# Minibinder against UPF0102 protein JCR33_24365 (*Acuticoccus*)

All structures and binding outcomes on this page come out of a structure prediction model; none is a measurement.

Target sequence: MVTVPLGVGRAAPFFPVPAGRSRRTSAERRRSYDFGLAAERDAAHFLRAGGYAILRQRFKGRSGEIDLVAQRDDTVAFVEVKARRRGWDGLDALDWRKQARISAAADEWLAAHPVYAGYCQRYDIALVWPGGAIEYLENAFEHVESGGW

Starting binder, the first incumbent: NKEIEEALQKIYVALLYLLMELKKEYRRSSGEVKEKFKEMIEIVKDALKDVSDLLDILEEIEEIEEEEQ

Folding the sequences together gives this model.
Amino acid sequence: MVTVPLGVGRAAPFFPVPAGRSRRTSAERRRSYDFGLAAERDAAHFLRAGGYAILRQRFKGRSGEIDLVAQRDDTVAFVEVKARRRGWDGLDALDWRKQARISAAADEWLAAHPVYAGYCQRYDIALVWPGGAIEYLENAFEHVESGGW
Amino acid sequence: NKEIEEALQKIYVALLYLLMELKKEYRRSSGEVKEKFKEMIEIVKDALKDVSDLLDILEEIEEIEEEEQ
């Protein structure tokens, strides 16, 4: 039941420059992407173990992206996966602009998949701790109209 | 330390749940009440950043202790 987090590897103390975002190289940005990809796979596994069918991974709409689209019973869940790692506070998943973009992408996905039109729609967050342990936050936000926040 | 880490993780998750509920209340409210929920939301966001910093420091401490082994 309780999982033991593993560190993000053995690194010398990372003290990002306090002045804004430290200048990240292209390689550092790609490494961050790869870490998030691993968290996405862990979240998909977690959802399957919980009885969800994974309908889509990495849906890219015109206005935003959805990390996972999952279905269980009469619910379609649009899941944002957030890997908690050093230097990142996780708040961007709860930002109104991000939520609006996820909402718009969800609308696009549903329009393309009318079989789910009658399903309950839910927006969830899968928080992934170092080591792969997951805290799953059902109904993390409600649909957000773009431009209103 | 495992106990400190577990405590910080629980606090982080609790703050996330609180933030989620505050944002729902913010959307349902209007006028002066809505502005107070907005104020609460910003305070909780700052708390999440502080707890995130504590988790980062704890990870650093653990790396230092492992190197001393």
């Amino acid at each position: 039941m309780v999982t033991v987090p593993l560190g993000v590897g053995r690194a010398a103390p990372f003290f990002p420059v306090p002045a804004g975002r430290s200048r990240r190289t292209s390689a550092e940005r790609r490494r961050s992407y790869d870490f998030g990809l691993a968290a996405e796979r862990d979240a998909a596994h977690f959802l399957r173990a919980g009885g969800y069918a994974i309908l889509r991974q990495r849906f890219k709409g015109r206005s935003g992206e959805i990390d996972l689209v999952a279905q269980r019973d009469d619910t379609v869940a649009f899941v944002e996966v957030k890997a908690r790692r050093r230097g990142w506070d996780g708040l961007d998943a709860l930002d109104w602009r991000k939520q609006a973009r996820i909402s718009a992408a969800a609308d696009e996905w549903l329009a393309a998949h009318p079989v789910y039109a009658g399903y309950c729609q839910r927006y969830d967050i899968a928080l992934v701790w170092p080591g792969g342990a997951i805290e799953y936050l059902e109904n993390a936000f409600e649909h957000v109209e773009s431009g209103g926040w | 330390n495992k106990e400190i880490e577990e405590a910080l993780q629980k606090i982080y998750v609790a703050l996330l749940y609180l933030l989620m509920e505050l944002k729902k209340e913010y959307r349902r409210s209007s006028g002066e009440v809505k502005e107070k929920f907005k104020e609460m939301i910003e305070i909780v966001k700052d708390a999440l950043k502080d707890v995130s910093d504590l988790l980062d420091i704890l990870e650093e401490i653990e790396e230092i202790e492992e190197e001393e082994q």

## L16I, S52Q, E59K

In the binder's helix 1, Leu16 rests against target Leu137. In helix 2, Ser52 hydrogen-bonds to target Arg84 through both backbone and side chain, its side chain also bonds to the backbone of Trp88, and it touches Asp89. Glu59 forms a salt bridge with target Arg86.

L16I, S52Q, E59K vs. the incumbent: much weaker, by prediction. The model settles on no reliable placement for this mutant, so there are no new contacts to read. E59K probably hurts, since it points a positive charge at an arginine, but the three mutations are not separated. The incumbent stays.

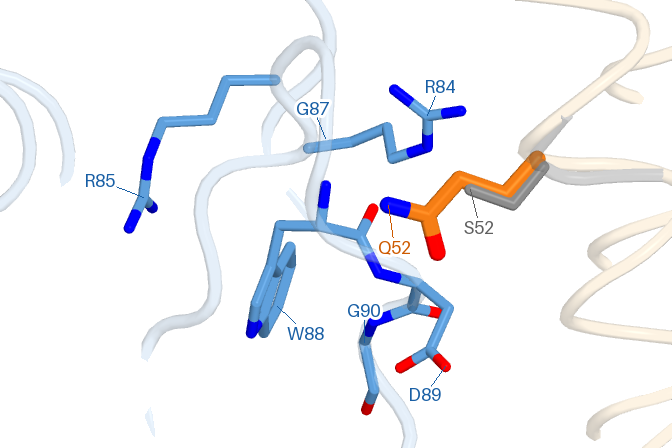
S52Q laid onto the incumbent's pose, with the old side chain gray, the new one orange, and target residues including Arg84, Trp88 and Asp89 blue. Only one of the repeated predictions is pictured each time, with dashes for its possible hydrogen bonds; the text goes by what most predictions agree on, which may be fewer bonds.

## Y12L, D56E

Tyr12, in helix 1, lies against target Leu127 and Trp129, and its side chain hydrogen-bonds to the backbone of Asp89. Asp56, in helix 2, makes a salt bridge with Arg84, touches Arg86 and bonds to the backbone of Gly87.

The binder bearing Y12L and D56E is predicted to underperform the incumbent by a wide margin. Again the model finds no dependable pose. Leucine has neither the aromatic ring nor the hydroxyl of tyrosine, which may be the larger loss, as D56E at least keeps the negative charge. The incumbent is unchanged.

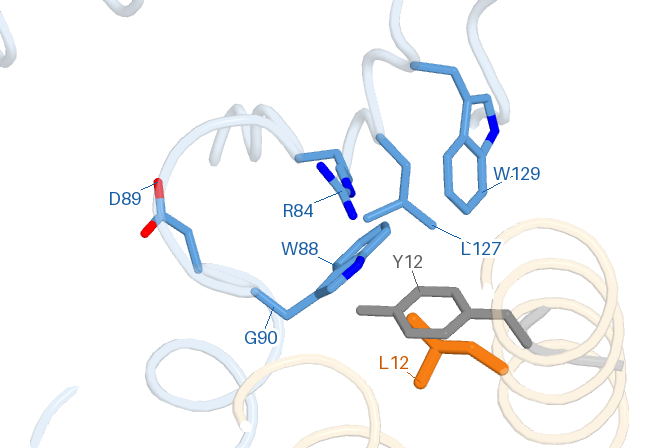
Y12L beside target residues Asp89, Leu127 and Trp129.

## E5K, S52A

Glu5, in helix 1, has no steady contact with the target. Ser52 is the helix 2 residue that bonds to Arg84 and to the backbone of Trp88.

E5K and S52A leave the binder an equally good binder in the model's ranking, and the incumbent stays. Lys5 still touches nothing steadily. Ala52 keeps its backbone hydrogen bond to Arg84 and its contact with Asp89, but loses the side-chain bonds. Lys23 picks up a contact with target Leu94. The surviving backbone bond may be why the loss costs so little.

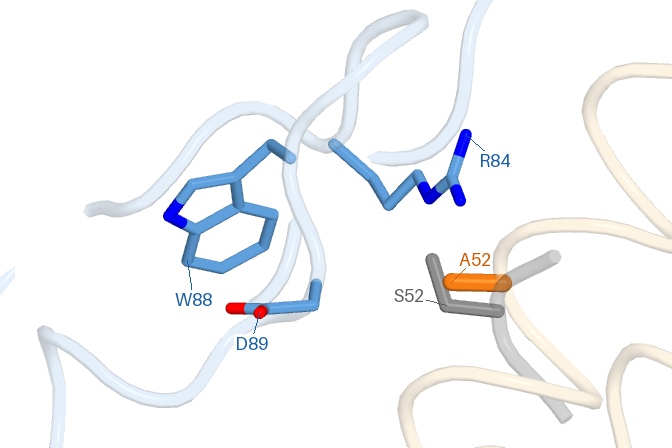
S52A beside target residues Arg84, Trp88 and Asp89.

## M20I, K23M

Both positions are in helix 1. Met20 touches target Leu137 and Ala140. Lys23 lies against Trp96, and its side chain hydrogen-bonds to the backbone of Leu94.

From what the model says, M20I with K23M likely enhances binding, and this mutant becomes the incumbent. Ile20 keeps both old contacts and adds Leu94. Met23 gives up the hydrogen bond but touches both Leu94 and Trp96. A likely reason is that uncharged, greasy side chains suit this nonpolar patch; the pair is not split, so neither mutation gets sole credit.

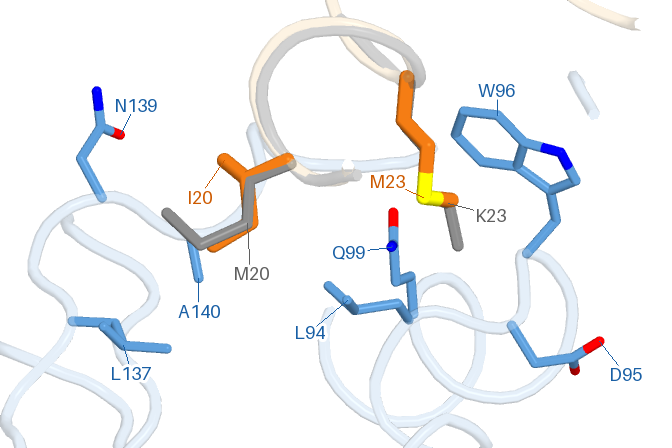
M20I and K23M beside target residues Leu94, Trp96, Leu137 and Ala140.

## L16E, D56L, E63G

Leu16 rests against target Leu137. Asp56 pairs with Arg84 and also bonds to the backbone of Gly87, while Glu63, further along helix 2, forms a salt bridge with Arg86.

L16E, D56L, E63G vs. the incumbent: much weaker, as predicted, and the incumbent stays. No trustworthy pose emerges. The mutant puts a charge where a leucine met a leucine and removes two acids that faced arginines, so a poor result is unsurprising, though the shares are unknown.

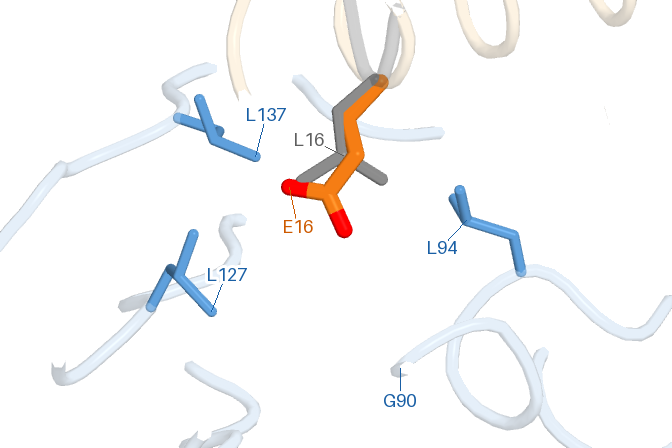
L16E laid onto the incumbent's pose, near target residues Leu94, Leu127 and Leu137.

## L16Q, S52A

Leu16 again starts against target Leu137, and Ser52 starts with its bonds to Arg84 and the backbone of Trp88.

The binder bearing L16Q and S52A underperforms the incumbent by a large margin in the prediction. Gln16 drops Leu137 and hydrogen-bonds to the backbone of Gly90 instead. The binder shifts on the target, and Ile20 loses Leu94. Ala52 keeps its backbone bond to Arg84. Since S52A also appears in a mutant that ties, the polar side chain at 16 is the likelier problem. The incumbent stays.

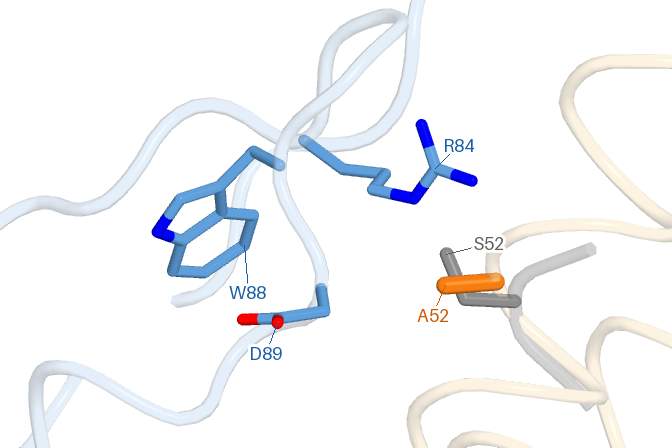
S52A beside target residues Arg84, Trp88 and Asp89.

## Y12K, K49I

Tyr12 touches target Leu127 and Trp129 and bonds to the backbone of Asp89. Lys49, in helix 2, makes only marginal contact with Asp89.

Y12K and K49I leave the binder a far weaker binder, the model predicts. It offers no pose firm enough to interpret. Replacing an aromatic ring with a flexible charged chain beside Leu127 and Trp129 is the more probable cause, given how little Lys49 touches. The incumbent stays.

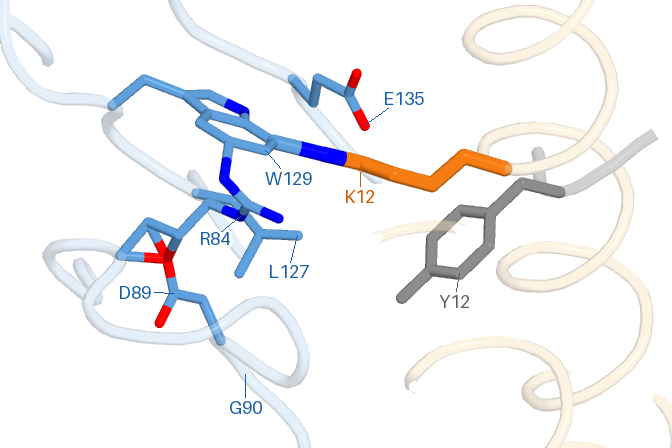
Y12K beside target residues Asp89, Leu127, Trp129 and Glu135.

## R27N, S52Y

Arg27, in helix 1, touches target Trp96 and Val144, and its side chain hydrogen-bonds to the backbones of Glu142 and His143. Ser52 holds Arg84 and the backbone of Trp88.

From what the model says, R27N with S52Y likely has no effect on binding, and the incumbent stays. Asn27 keeps only Trp96. Tyr52 retains the backbone bond to Arg84, bonds to the backbone of Arg85, and touches Arg84, Arg85, Gly87 and Trp88. The pose shifts, with contacts gained around Trp88 and others lost, including Tyr12's hydrogen bond. The large new ring may offset what Asn27 gives up.

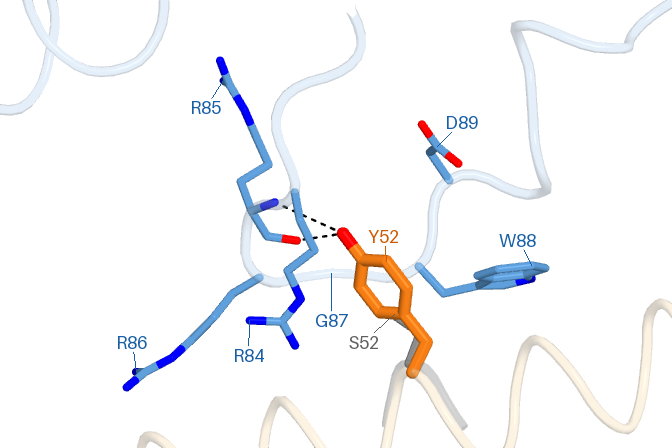
S52Y beside target residues Arg84, Arg85, Gly87 and Trp88.

## L19F, E63Y

Leu19, in helix 1, rests against target Leu94. Glu63 forms its salt bridge with Arg86.

L19F, E63Y vs. the incumbent: much weaker, by prediction. Phe19 touches Leu91 as well as Leu94, but Tyr63 only grazes Ala27. Met23 loses Leu94, and Glu59 loses its salt bridge with Arg86. The missing negative charge opposite Arg86 is a plausible reason, though L19F is not ruled out. The incumbent stays.

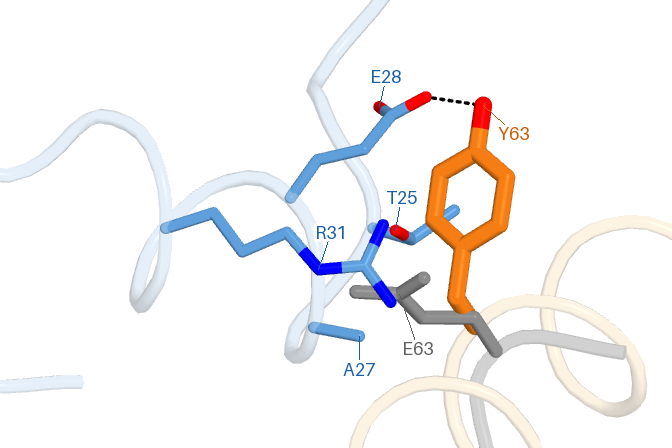
E63Y, with the old binder laid onto the new pose, near target residues Thr25, Ala27, Glu28 and Arg31.

## Q9K, Y17R

Both positions are in helix 1. Gln9 lies against target Trp129, and Tyr17 against Leu137.

The binder bearing Q9K and Y17R is predicted to outperform the incumbent, and it takes over that place. Lys9 still touches Trp129. Arg17 keeps Leu137, adds a salt bridge with Glu135 and hydrogen-bonds to the backbone of Tyr136. The opposite charges at Arg17 and Glu135 probably account for much of the gain, but Q9K comes along untested on its own.

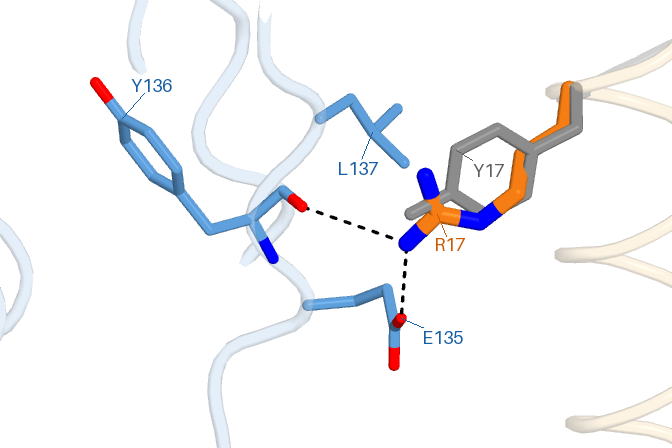
Y17R beside target residues Glu135, Tyr136 and Leu137.

## Y12F, R17K, M23K

Tyr12 holds target Leu127, Trp129 and the backbone of Asp89. Arg17 pairs with Glu135, and Met23 touches Leu94 and Trp96.

Y12F, R17K and M23K leave the binder an equally good binder, according to the model. Phe12 loses the hydrogen bond but adds contacts with Arg84 and Trp88. Lys17 keeps the salt bridge and loses the bond to Tyr136. Lys23 bonds to the backbone of Leu94 but no longer touches Trp96. Elsewhere, Glu59 gains a salt bridge with Arg84, while Leu48 and Lys49 lose contacts. Gains and losses may simply cancel. The incumbent stays.

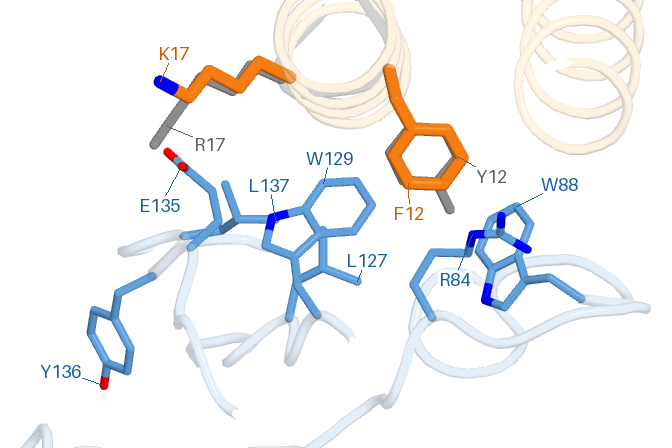
Y12F and R17K beside target residues Trp88, Leu127, Trp129 and Glu135.

## R27T, L48W

Arg27 touches target Trp96 and Val144 and bonds to the backbones of Glu142 and His143. Leu48, in helix 2, rests against Leu91.

From what the model says, R27T with L48W likely diminishes binding, so the incumbent stays. Thr27 reaches nothing steadily. Trp48 touches Gly90 and Leu91, but Tyr12 loses its hydrogen bond, and Leu19 and Ile20 both lose Leu94. Threonine is much shorter than arginine, which probably explains the emptied site at 27; the tryptophan's share is unclear.

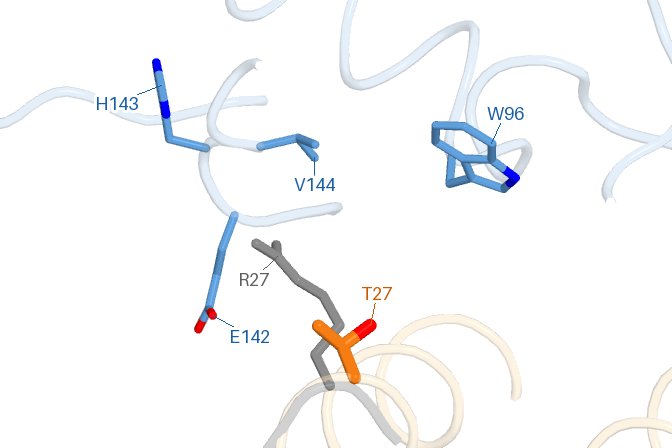
R27T beside target residues Trp96, Glu142, His143 and Val144.

## K9Q, L48I

Lys9 lies against target Trp129, and Leu48 against Leu91.

K9Q, L48I vs. the incumbent: equivalent, as predicted. Gln9 and Ile48 keep the same partners, and Tyr12 gains a contact with Asp89. Isoleucine and leucine are alike in size and greasiness, which fits the tie. The incumbent stays, with Lys9 and Leu48.

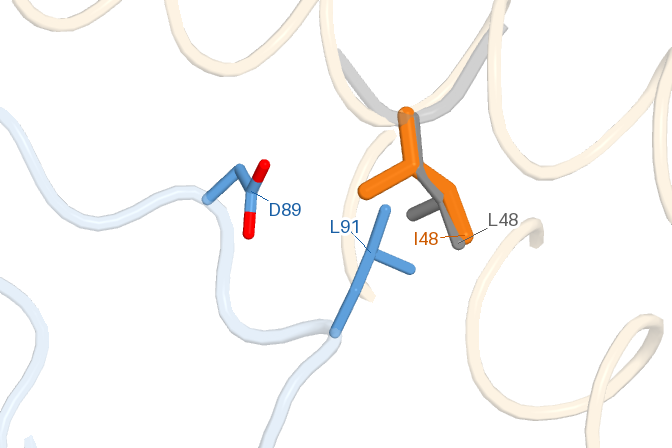
L48I beside target residues Asp89 and Leu91.

## V13T, Y26M

In helix 1, Val13 touches target Glu135 and Tyr26 lies against Trp96.

The binder bearing V13T and Y26M underperforms the incumbent by a large margin in the prediction. Thr13 still touches Glu135, but Met26 makes no steady contact, and Met23 loses Trp96 too. The lost aromatic side chain at 26 is the likelier cause, without proof that V13T is harmless. The incumbent stays.

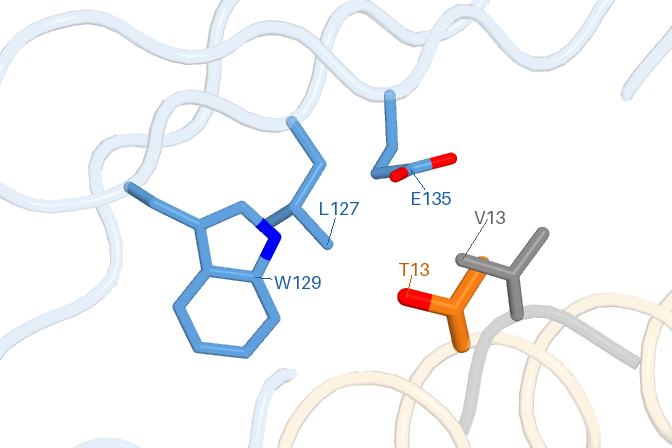
V13T beside target residues Leu127, Trp129 and Glu135.

## Y12F, L55I

Tyr12 touches target Leu127 and Trp129 and bonds to the backbone of Asp89. Leu55, in helix 2, touches Arg84 and Trp129.

Y12F and L55I leave the binder an equally good binder, the model predicts. Phe12 trades the hydrogen bond for a contact with Trp88, and Ile55 keeps both of its partners. Lys49 and Ser52 lose contacts nearby. The retained ring at 12 may be what matters most there. The incumbent stays.

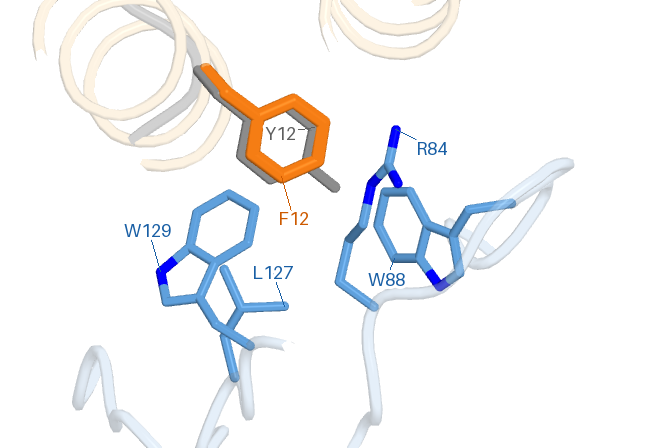
Y12F, with the old binder laid onto the new pose, near target residues Trp88, Leu127 and Trp129.

## K24H, E60Q

Lys24, in helix 1, touches target Asn139 and hydrogen-bonds to its backbone. Glu60, in helix 2, has slight contact with Arg86.

From what the model says, K24H with E60Q likely diminishes binding, and the incumbent stays. His24 keeps the bond and adds Phe141, and Gln60 is as marginal as before. Ile20 loses Leu94 and Met23 loses Trp96, but the contacts at the mutated positions do not explain the drop.

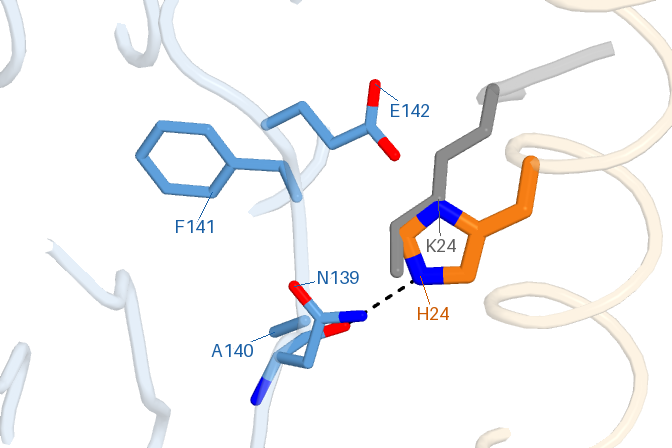
K24H beside target residues Asn139, Phe141 and Glu142.

## Y12F, V44T, L48I

Tyr12 starts with target Leu127, Trp129 and the backbone of Asp89, and Leu48 with Leu91. Val44, in helix 2, touches nothing steadily.

Y12F, V44T, L48I vs. the incumbent: stronger, by prediction, so all three mutations carry forward. Phe12 loses the hydrogen bond and gains Arg84 and Trp88. Ile48 keeps Leu91, and Thr44 remains without contact. Lys49 and Ser52 each lose Asp89. The wider contact of Phe12 may help, but Y12F and L48I each appear in mutants that only tie, so the source of the gain is open.

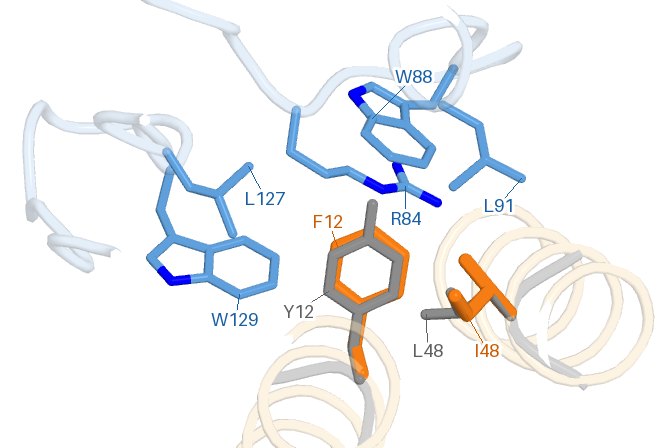
Y12F and L48I, with the old binder laid onto the new pose, near target residues Arg84, Trp88, Leu91 and Trp129.

## L16I, R27S, E42T

Leu16 rests against target Leu137. Arg27 spans Trp96, Val144 and the backbones of Glu142 and His143. Glu42, in helix 2, has no steady contact.

The binder bearing L16I, R27S and E42T is predicted to underperform the incumbent, which stays. Ile16 has only slight contact with Trp88 and Leu137, Ser27 only slight contact with Trp96, and Thr42 none. Serine is too small to replace arginine's reach, a likely part of the loss alongside the weakened contact at 16.

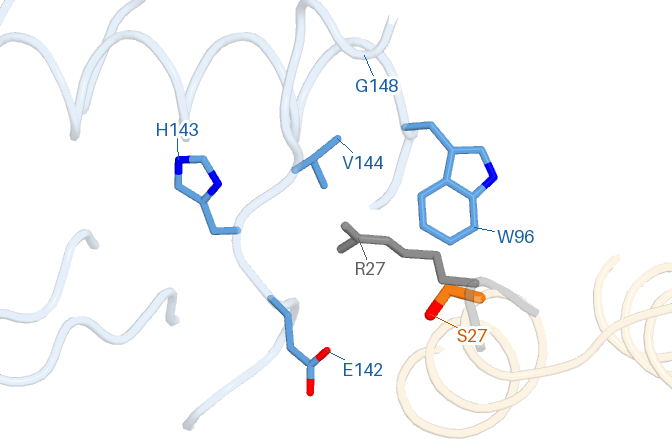
R27S beside target residues Trp96, Glu142, His143 and Val144.

## R27Y, I41V, E42V

Arg27 again starts with Trp96, Val144 and the two backbone bonds. Ile41 and Glu42, both in helix 2, touch nothing steadily.

R27Y, I41V and E42V leave the binder a weaker binder in the model's ranking, and the incumbent stays. Tyr27 touches Trp96 and bonds to its backbone, but loses the other partners. Met23 and Tyr26 both lose Trp96, and Glu59 loses its salt bridge with Arg86. The bulky ring may crowd its neighbours around Trp96. Val41 and Val42 still make no contact.

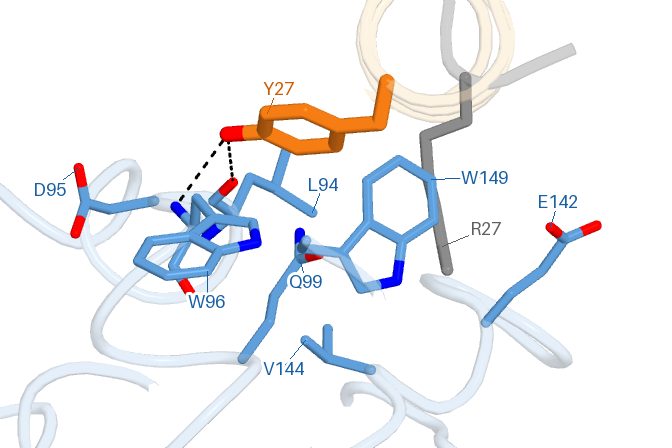
R27Y beside target residues Trp96, Glu142, Val144 and Trp149.

## The final binder

The best design is the mutant that brings in Y12F, V44T and L48I on top of M20I, K23M, Q9K and Y17R. It is predicted to be far stronger than the starting binder, with a confident interface.

Final sequence: NKEIEEALKKIFVALLRLLIELMKEYRRSSGEVKEKFKEMIEITKDAIKDVSDLLDILEEIEEIEEEEQ

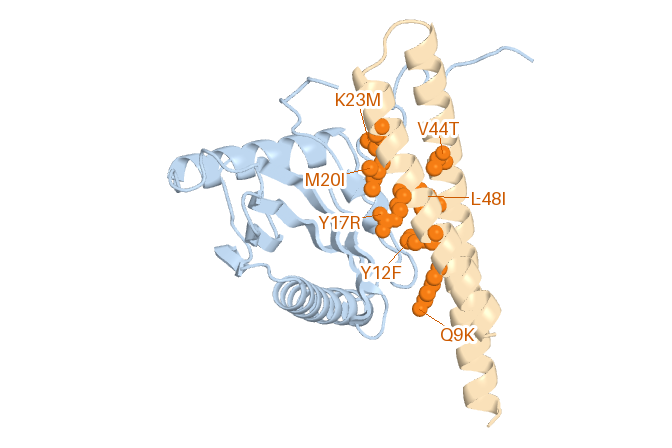
The whole final complex, target pale blue and binder pale orange, with the side chains that differ from the start as orange spheres.

## What this target wants from a binder

The predictions favor a greasy helix 1 face against target Leu94, Trp96, Leu137 and Ala140. Leucine is the safest choice at 16: isoleucine, glutamate and glutamine all appear only in weaker mutants, though never alone. Isoleucine at 20 and methionine at 23 look good as a pair, while lysine at 23 also occurs in a mutant that ties. Tyrosine at 26 seems worth keeping beside Trp96.

Position 12 wants an aromatic ring near Leu127 and Trp129. Phenylalanine ties or does better in company, so the tyrosine hydroxyl looks dispensable; leucine and lysine appear only in much weaker mutants. Position 17 suits a positive charge facing Glu135, arginine or lysine. Arginine is favored at 27, where threonine, serine and tyrosine all accompany losses; asparagine ties, but only alongside S52Y.

In helix 2, acids at 56, 59 and 63 face target Arg84 and Arg86. Every mutant that alters one of them is predicted to be much weaker, even with the charge-keeping D56E, though other mutations are always present. Position 52 is more forgiving, as alanine and tyrosine both occur in ties and keep the backbone bond to Arg84. Leucine and isoleucine both serve at 48 and 55.

The things to avoid, then, are polar or charged side chains against Leu137, loss of the ring at 12, short side chains at 27, and loss of negative charge opposite the arginines.